# Nanobody substitutions against an AlpA family regulator

The target was an AlpA family transcriptional regulator from Rhodanobacteraceae.

Target sequence: MQSAPARQPLQWLRLPDLITRRRRSRSATYRDIEDGLFPPPVRLGANSSVWPEFEVDAIDRARLAGASDDDIRALVAQQVQNRKAAA

Starting nanobody, numbered sequentially along the chain: QVQLQESGGGLVQAGGSLRLSCAASGSTENIFALGWYRQAPGKLRELVAAIFNSGGTKYADSVKGRFTISRDNAKNTVYLQMNSLKAEDTAVYYCNADALTFYSYERYWGQGTQVTVSS

Predicted structure:
Amino acid sequence: MQSAPARQPLQWLRLPDLITRRRRSRSATYRDIEDGLFPPPVRLGANSSVWPEFEVDAIDRARLAGASDDDIRALVAQQVQNRKAAA
Amino acid sequence: QVQLQESGGGLVQAGGSLRLSCAASGSTENIFALGWYRQAPGKLRELVAAIFNSGGTKYADSVKGRFTISRDNAKNTVYLQMNSLKAEDTAVYYCNADALTFYSYERYWGQGTQVTVSS
């Protein structure tokens, strides 16, 4: 029986990290969010918007595997729901 | 944790058919994509087919029209129907699951099943 891998600390990305990593501008990123193609930011206090890195990784992996926009919308919806799971 | 178990590999003549199965168990509710990869000797592992929670599918160009991926959600099982097999389809085939958890993204792999296509 394999033991569960140790959980890594949650890593946050800021918008400049996303622009560099995804090669998409600020406006394109927020347009993707409006279109359901990218998850919304998490706020860490006033004036700070961040994204969990593992959510961005999952989207990147899905795109690499050939996911369509509709596949990505389903994944993003799941990511948003996972954030609310404590409710 | 997700555990994946492949079955259905074997020896088959060129032009023949084979159906691979992959049963997923464990924390399967967070899987967002299932797929089949293959690796021939001396080559890198390559995607063969993927199926997403949306129902969307994707195939490598080399297998389009010959292979079909499908899913039985009640059994948490993904299938690869392989028709019109060619010698170049010879490889170890691996099942893959990509899953979200509350705090991470995980990739899981089966142990692999050998498919050998004889001329």

All structures and binding effects described here were predicted by computation, and none was measured in the laboratory.

## CDR1 and CDR3 against the target's helices

The first mutant was F32I+Y103D+Y105I. In the starting nanobody, Phe32 of CDR1 lay against target Ala58 and Leu75. In CDR3, Tyr103 grazed target Arg7, Leu10 and Phe54, while Tyr105 covered target Phe54, Asp57, Ala58 and Arg61. With these substitutions applied, binding was predicted to weaken sharply, and no reliable complex emerged. Removing so much aromatic surface from a largely nonpolar face may have been the cause.

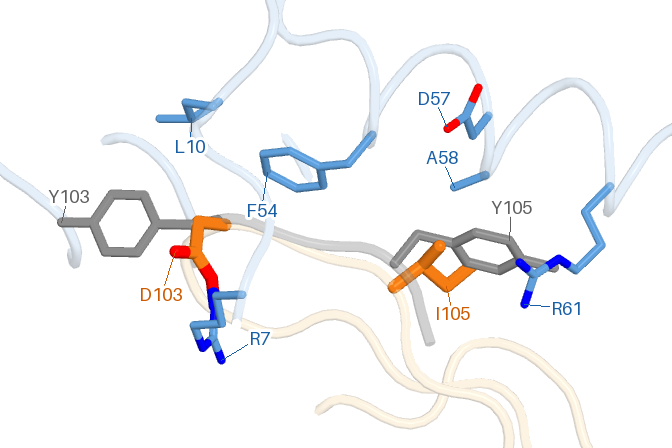
Y105I and Y103D near target Phe54, Asp57, Ala58 and Arg61, with old side chains gray, new ones orange and target residues blue. Here and below, any dashes link polar atoms that lie close in one sampled model; only those that persist from model to model count as bonds in the text.

D98P+L100G+S104T lay wholly within CDR3. The binder's Leu100 rested on target Phe54, Gln78 and Gln79, whereas Asp98 only brushed target Arg61 and Ser104 target Phe54. The combination appeared highly detrimental to predicted binding, and its placement was uncertain. Glycine may have left a hydrophobic gap, and proline could have distorted the loop.

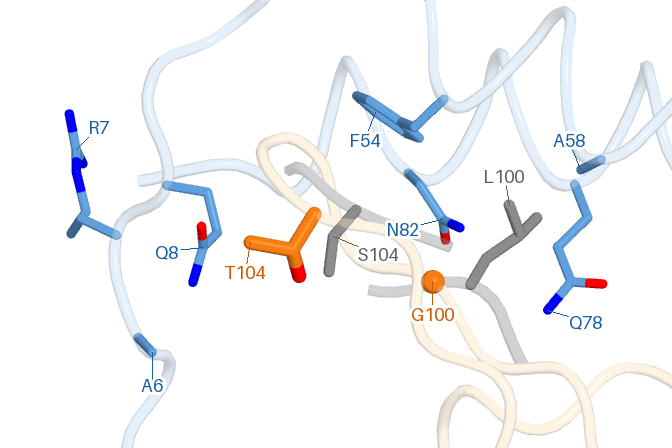
L100G and S104T with target Phe54, Ala58, Gln78 and Asn82.

I31Q+F32M+L100N replaced the binder's Ile31, at the fringe of target Gln78, together with Phe32 and Leu100, which lay on the target's helices. Introduced into the parent, the best design so far, it produced a large loss in computed binding and no dependable pose. A polar asparagine probably suited target Phe54 poorly, although the other substitutions may have contributed.

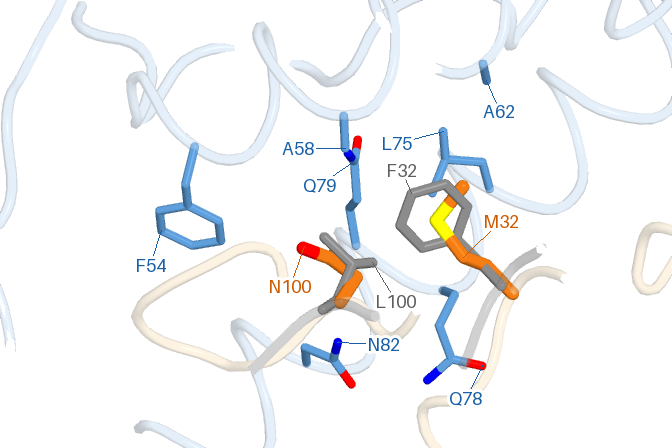
L100N and F32M near target Phe54, Ala58, Leu75 and Gln78.

F102M+Y103H+S104G changed the middle of CDR3, where Phe102 leaned on target Ala85 and the binder's Tyr103 and Ser104 made only glancing contacts. The prediction placed this mutant far below the parent. It could not be docked with confidence, so there were no new contacts to explain the loss.

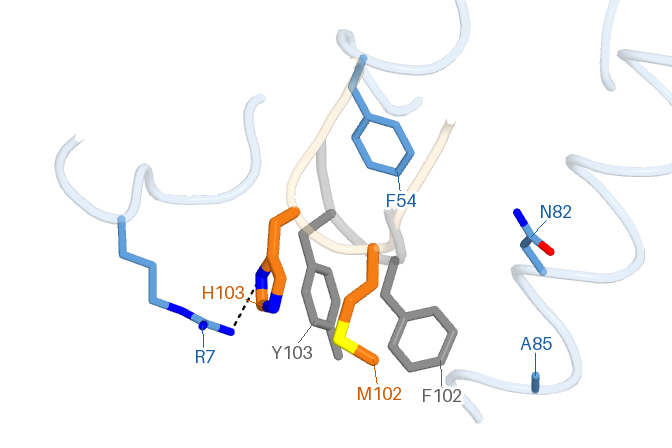
F102M and Y103H with target Arg7, Phe54, Asn82 and Ala85.

## Around target Gln78 and Arg61

N30G removed the side chain of a CDR1 asparagine whose backbone hydrogen-bonded to target Gln78. Set against the parent, this mutant was a stronger predicted binder, and it became the new parent. Gly30 kept the same bond, so the contacts did not explain the gain. Glycine may have let the loop reach that geometry with less strain.

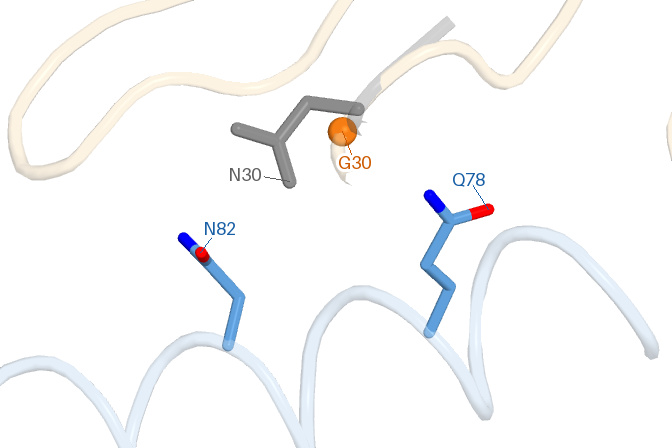
N30G beside target Gln78 and Asn82.

Next came S54T+L100V+R107Q. Ser54 of CDR2 touched and hydrogen-bonded to target Asp71, the binder's Leu100 lay against target Phe54, Gln78, Gln79 and Asn82, and its Arg107 pressed against target Arg61. With all three applied, binding was expected to strengthen, and they were carried forward.

The binder's Thr54 preserved the hydroxyl bond to target Asp71, Val100 settled on target Leu75 and Gln78, and Gln107 scarcely reached target Arg61. Binder Phe102 gained contact with target Asn82, while binder Asn53 lost a bond to target Gln78. Relief of repulsion between the arginines was a plausible benefit, but no substitution was tested alone.

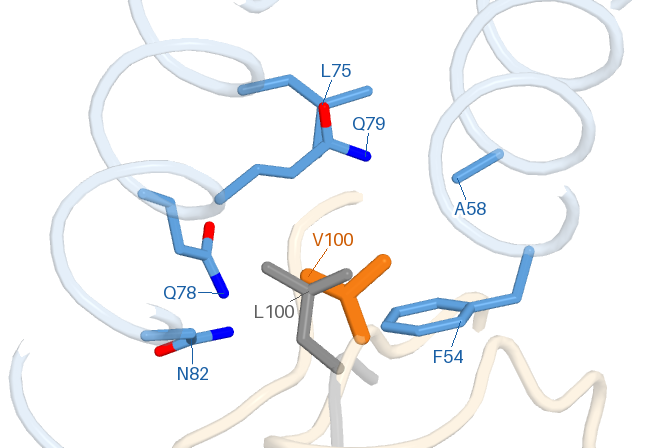
L100V among target Phe54, Leu75, Gln78, Gln79 and Asn82.

Y105A stripped away the CDR3 ring that spanned target Phe54, Asp57, Ala58 and Arg61. It appeared inconsequential for predicted binding and was not adopted. The alanine retained contact with target Phe54, and the binder's Gln107 moved against target Arg61. Despite its broad footprint, the tyrosine apparently contributed little net binding, or its neighbor compensated.

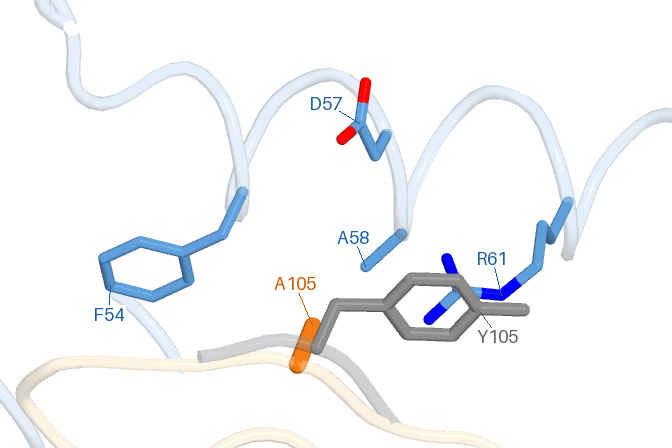
Y105A facing target Phe54, Asp57, Ala58 and Arg61.

In F32T+V100F+Y103S, the outgoing residues were Phe32 on target Ala58 and Leu75, Val100 on target Leu75 and Gln78, and Tyr103 on target Arg7. Introduced into the parent, these substitutions caused a steep fall in modelled binding.

The binder's Phe100 spread onto target Phe54, Ala58 and Gln79, but Thr32 lost target Ala58 and Ser103 left target Arg7. Backbone bonds from binder Gly30 to target Gln78 and from binder Thr101 to target Asn82 also disappeared. The larger ring may have gained its contacts by displacing the surrounding loops.

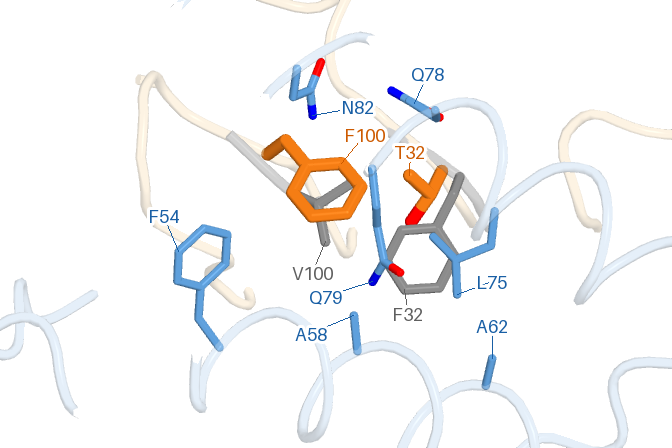
V100F and F32T against target Phe54, Ala58, Leu75 and Gln78.

## CDR2 at the target's Ala65–Asp71 turn, and the neighboring loops

F52L altered the CDR2 phenylalanine lying across target Ala65, Gly66, Ala67 and Asp71. The calculation put it well below the parent. Leucine reached target Ala62 but lost Gly66, and despite some new contacts nearby, binder Leu47 came off target Ala65 and binder Gly30 lost its bond to target Gln78. A flat ring probably fitted this shallow surface of small residues better than a branched chain, helping to seat the whole nanobody.

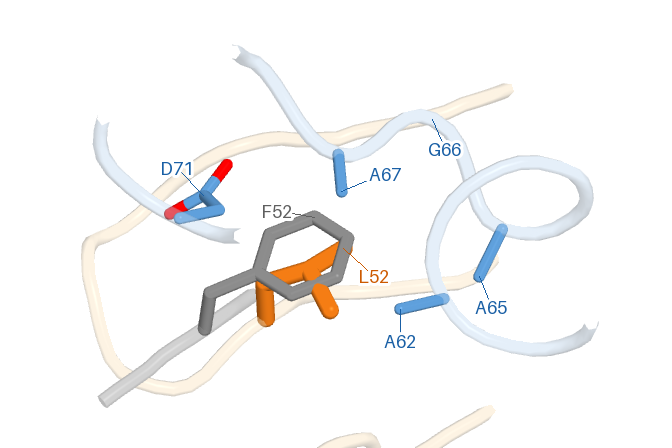
F52L over target Ala62, Ala65, Gly66, Ala67 and Asp71.

F32L+Y103E+Y105H returned to the binder's Phe32 on target Ala58 and Leu75, Tyr103 on target Arg7, and Tyr105 on the helix bearing target Phe54. Compared with the parent, it was a much weaker predicted binder, with no trustworthy pose. Since alanine had been tolerated at binder position 105, suspicion fell more on positions 32 and 103, though histidine could have brought problems of its own.

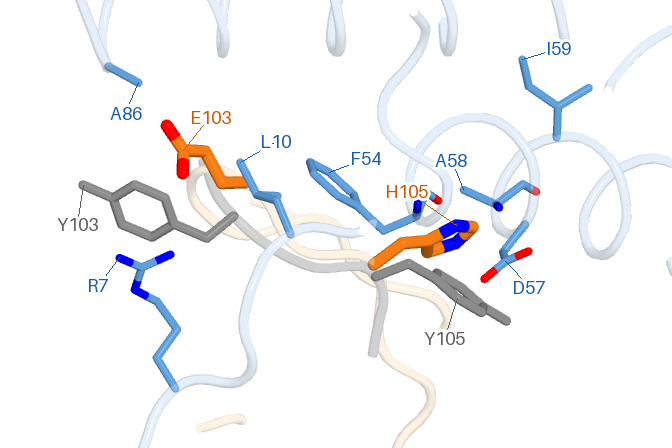
Y105H and Y103E, overlaid on the earlier design's pose, near target Arg7, Leu10, Phe54 and Asp57.

N53K+G56N+Y105T combined that same Tyr105 site with two CDR2 residues, Asn53 just within reach of target Gln78 and Gly56 at the edge of target Asp71. With these changes, binding was expected to weaken greatly.

Each new residue formed hydrogen bonds: Lys53 to target Gln78, Asn56 to target Ser68 and Asp71, and Thr105 to the backbone of target Phe54. However, binder Gly30 lost its bond to target Gln78, and Val100 lifted off target Leu75 and Gln78. The added polar contacts seemed a poor exchange for that central packing.

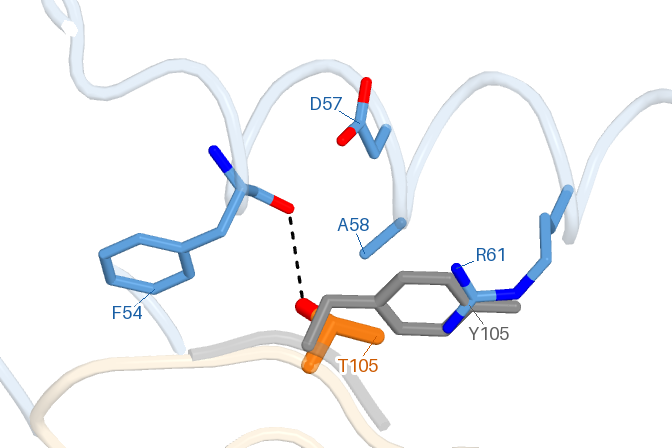
Y105T beside target Phe54, Asp57, Ala58 and Arg61.

K58N+F102R+Y105A replaced Lys58 of CDR2, which rested on target Gly66, Phe102 of CDR3, which lay on target Asn82, Ala85 and Ala86, and again the broadly packed Tyr105. The set appeared beneficial to predicted binding, and this mutant became the parent.

The binder's Asn58 sat on target Ala65 and Gly66, hydrogen-bonding to the Ala65 backbone. Arg102 stayed on target Asn82 and bonded to the backbone of target Arg83 and Ala85, where exposed carbonyls at a helix end would suit a positive donor. Binder Val100 traded target Leu75 for Phe54 and Gln79. Because Y105A alone had been neutral, the gain probably came from the asparagine, the arginine or both.

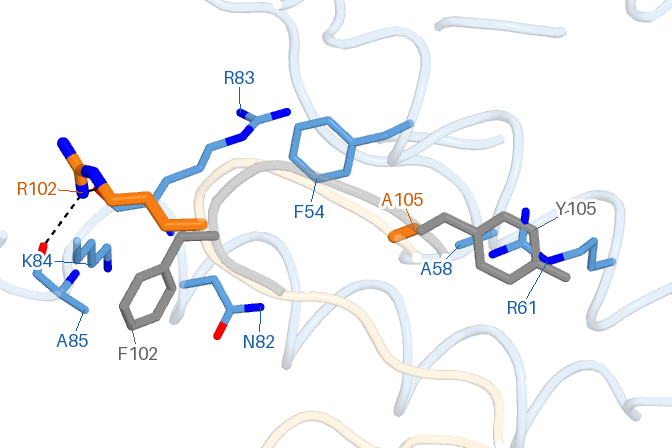
F102R and Y105A with target Phe54, Asn82, Arg83 and Ala85.

N53Q+G56K+Q107D revisited the binder's Asn53 and Gly56, marginal neighbors of target Gln78 and Asp71 respectively, along with Gln107, now against target Arg61. Introduced into the parent, it produced a loss in computed binding.

The binder's Gln53 bonded to target Gln78 and the Ala74 backbone, and Lys56 formed a salt bridge with target Asp70, but Asp107 hardly met target Arg61. Meanwhile, binder Phe52 lost target Ala62 and Val100 lost target Gln79. Exposed polar bonds compete with water and perhaps could not repay the lost packing.

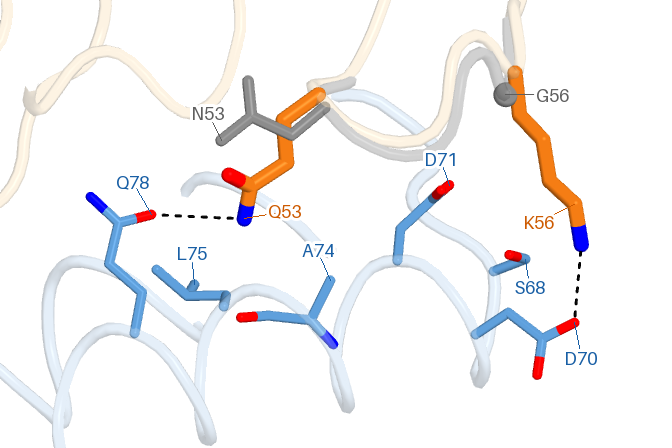
N53Q and G56K near target Asp70, Asp71, Ala74 and Gln78.

F52K+N58M+A105L changed the binder's Phe52 and Asn58, both on the turn around target Ala65 and Gly66, and its Ala105 on target Phe54. The prediction placed it far beneath the parent and gave no credible binding arrangement. Lysine would put a charge on the alanine-rich patch and methionine could not reproduce the asparagine's hydrogen bond, so either might have been responsible.

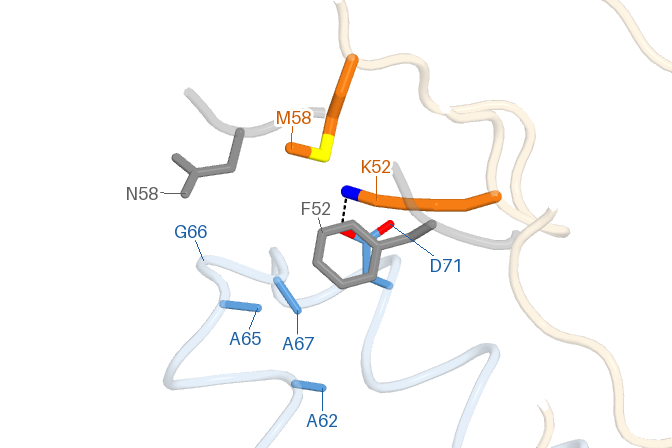
F52K and N58M at target Ala62, Ala65, Gly66, Ala67 and Asp71.

## The margins near target Ala65 and Arg61

A50D changed a CDR2 alanine that only skimmed target Ala65. Set against the parent, the mutant was a weaker predicted binder. The aspartate made little contact itself, but binder Phe52 slipped off target Ala65 and Gly66, even as binder Asn58 gained a bond to the Gly66 backbone. A carboxylate beside this nonpolar contact probably unsettled the ring.

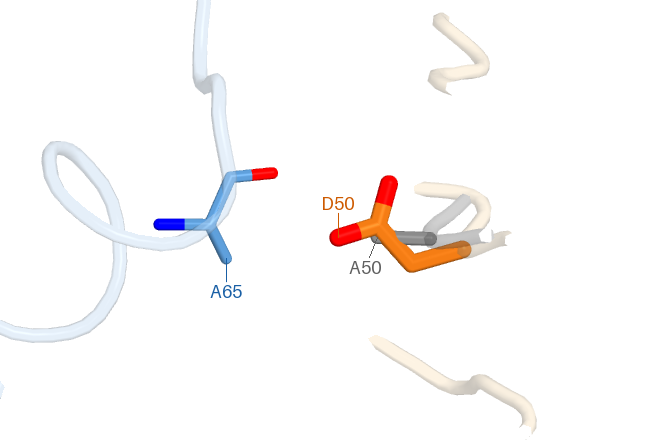
A50D next to target Ala65.

E106V replaced a CDR3 glutamate on the periphery of target Arg61. With it applied, binding was predicted to stay about the same, and the parent was retained. Valine remained equally distant, suggesting that the glutamate's charge had done little for the interface.

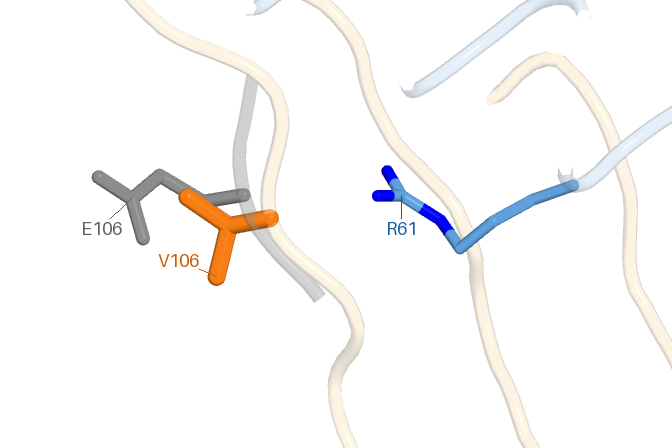
E106V near target Arg61.

N58D swapped amide for carboxylate at the binder residue that touched target Ala65 and Gly66 and bonded to the Ala65 backbone. It appeared detrimental to predicted binding. Aspartate kept only the contact with target Gly66. Its shape is nearly that of asparagine, so the likely explanation was its inability to donate a hydrogen bond to a backbone carbonyl.

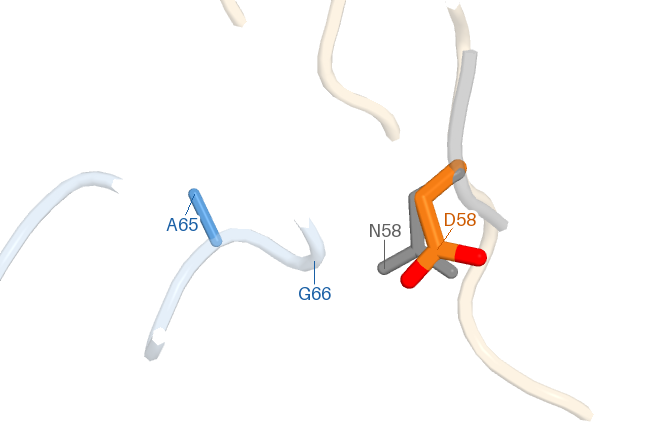
N58D beside target Ala65 and Gly66.

A50F+F52L+Y103L involved the binder's Ala50 at the edge of target Ala65, Phe52 across the adjoining turn, and Tyr103, now loosely near target Leu10, Phe54 and Ala87. Introduced into the parent, it brought a large predicted loss and left the pose unresolved. F52L had been damaging alone, and a new ring at binder position 50 evidently did not rescue it.

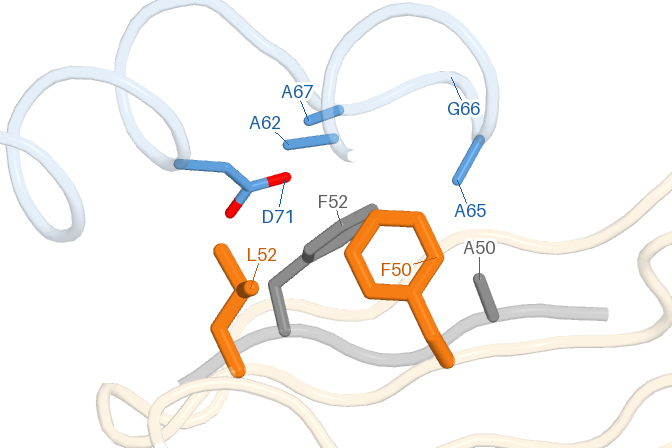
F52L and A50F with target Ala62, Ala65, Gly66, Ala67 and Asp71.

## What the target favored

The best design carried N30G+S54T+K58N+L100V+F102R+Y105A+R107Q. It was predicted to bind far better than the starting nanobody, with a confidently modelled interface.

Final sequence: QVQLQESGGGLVQAGGSLRLSCAASGSTEGIFALGWYRQAPGKLRELVAAIFNTGGTNYADSVKGRFTISRDNAKNTVYLQMNSLKAEDTAVYYCNADAVTRYSAEQYWGQGTQVTVSS

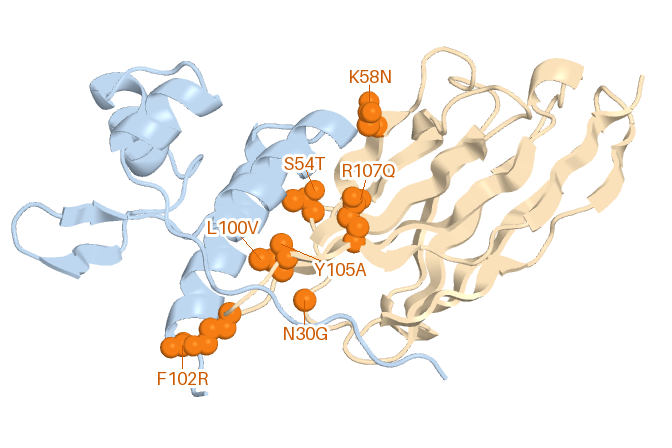
The whole final complex, with the target pale blue, the binder pale orange and side chains that differ from the start as orange spheres.

The predictions favored a nonpolar core, with the binder's Phe52 flat across the turn around target Gly66, framework Leu47 on target Ala65, Phe32 on target Ala58 and Leu75, and a compact Val100 against target Phe54, Gln78 and Gln79. The evidence was clearest for Phe52. Every mutant that replaced binder Phe32 or Tyr103 fared badly, but always alongside other substitutions.

Around that core, the models favored glycine at binder position 30, bonding through its backbone to target Gln78, and a hydroxyl at 54 for target Asp71. They also favored side-chain donors for the target's backbone, with Asn58 reaching target Ala65 and Arg102 reaching target Arg83 and Ala85. Target Arg61 ended up with a neutral Gln107 beside it and a salt bridge to binder Asp98. Binder position 105 tolerated alanine, and 106 tolerated valine.

The predictions argued against acids at binder positions 50 and 58, against giving up the ring at 52, and, less directly, against longer polar side chains at 53 and 56, whose extra bonds came with lost packing elsewhere.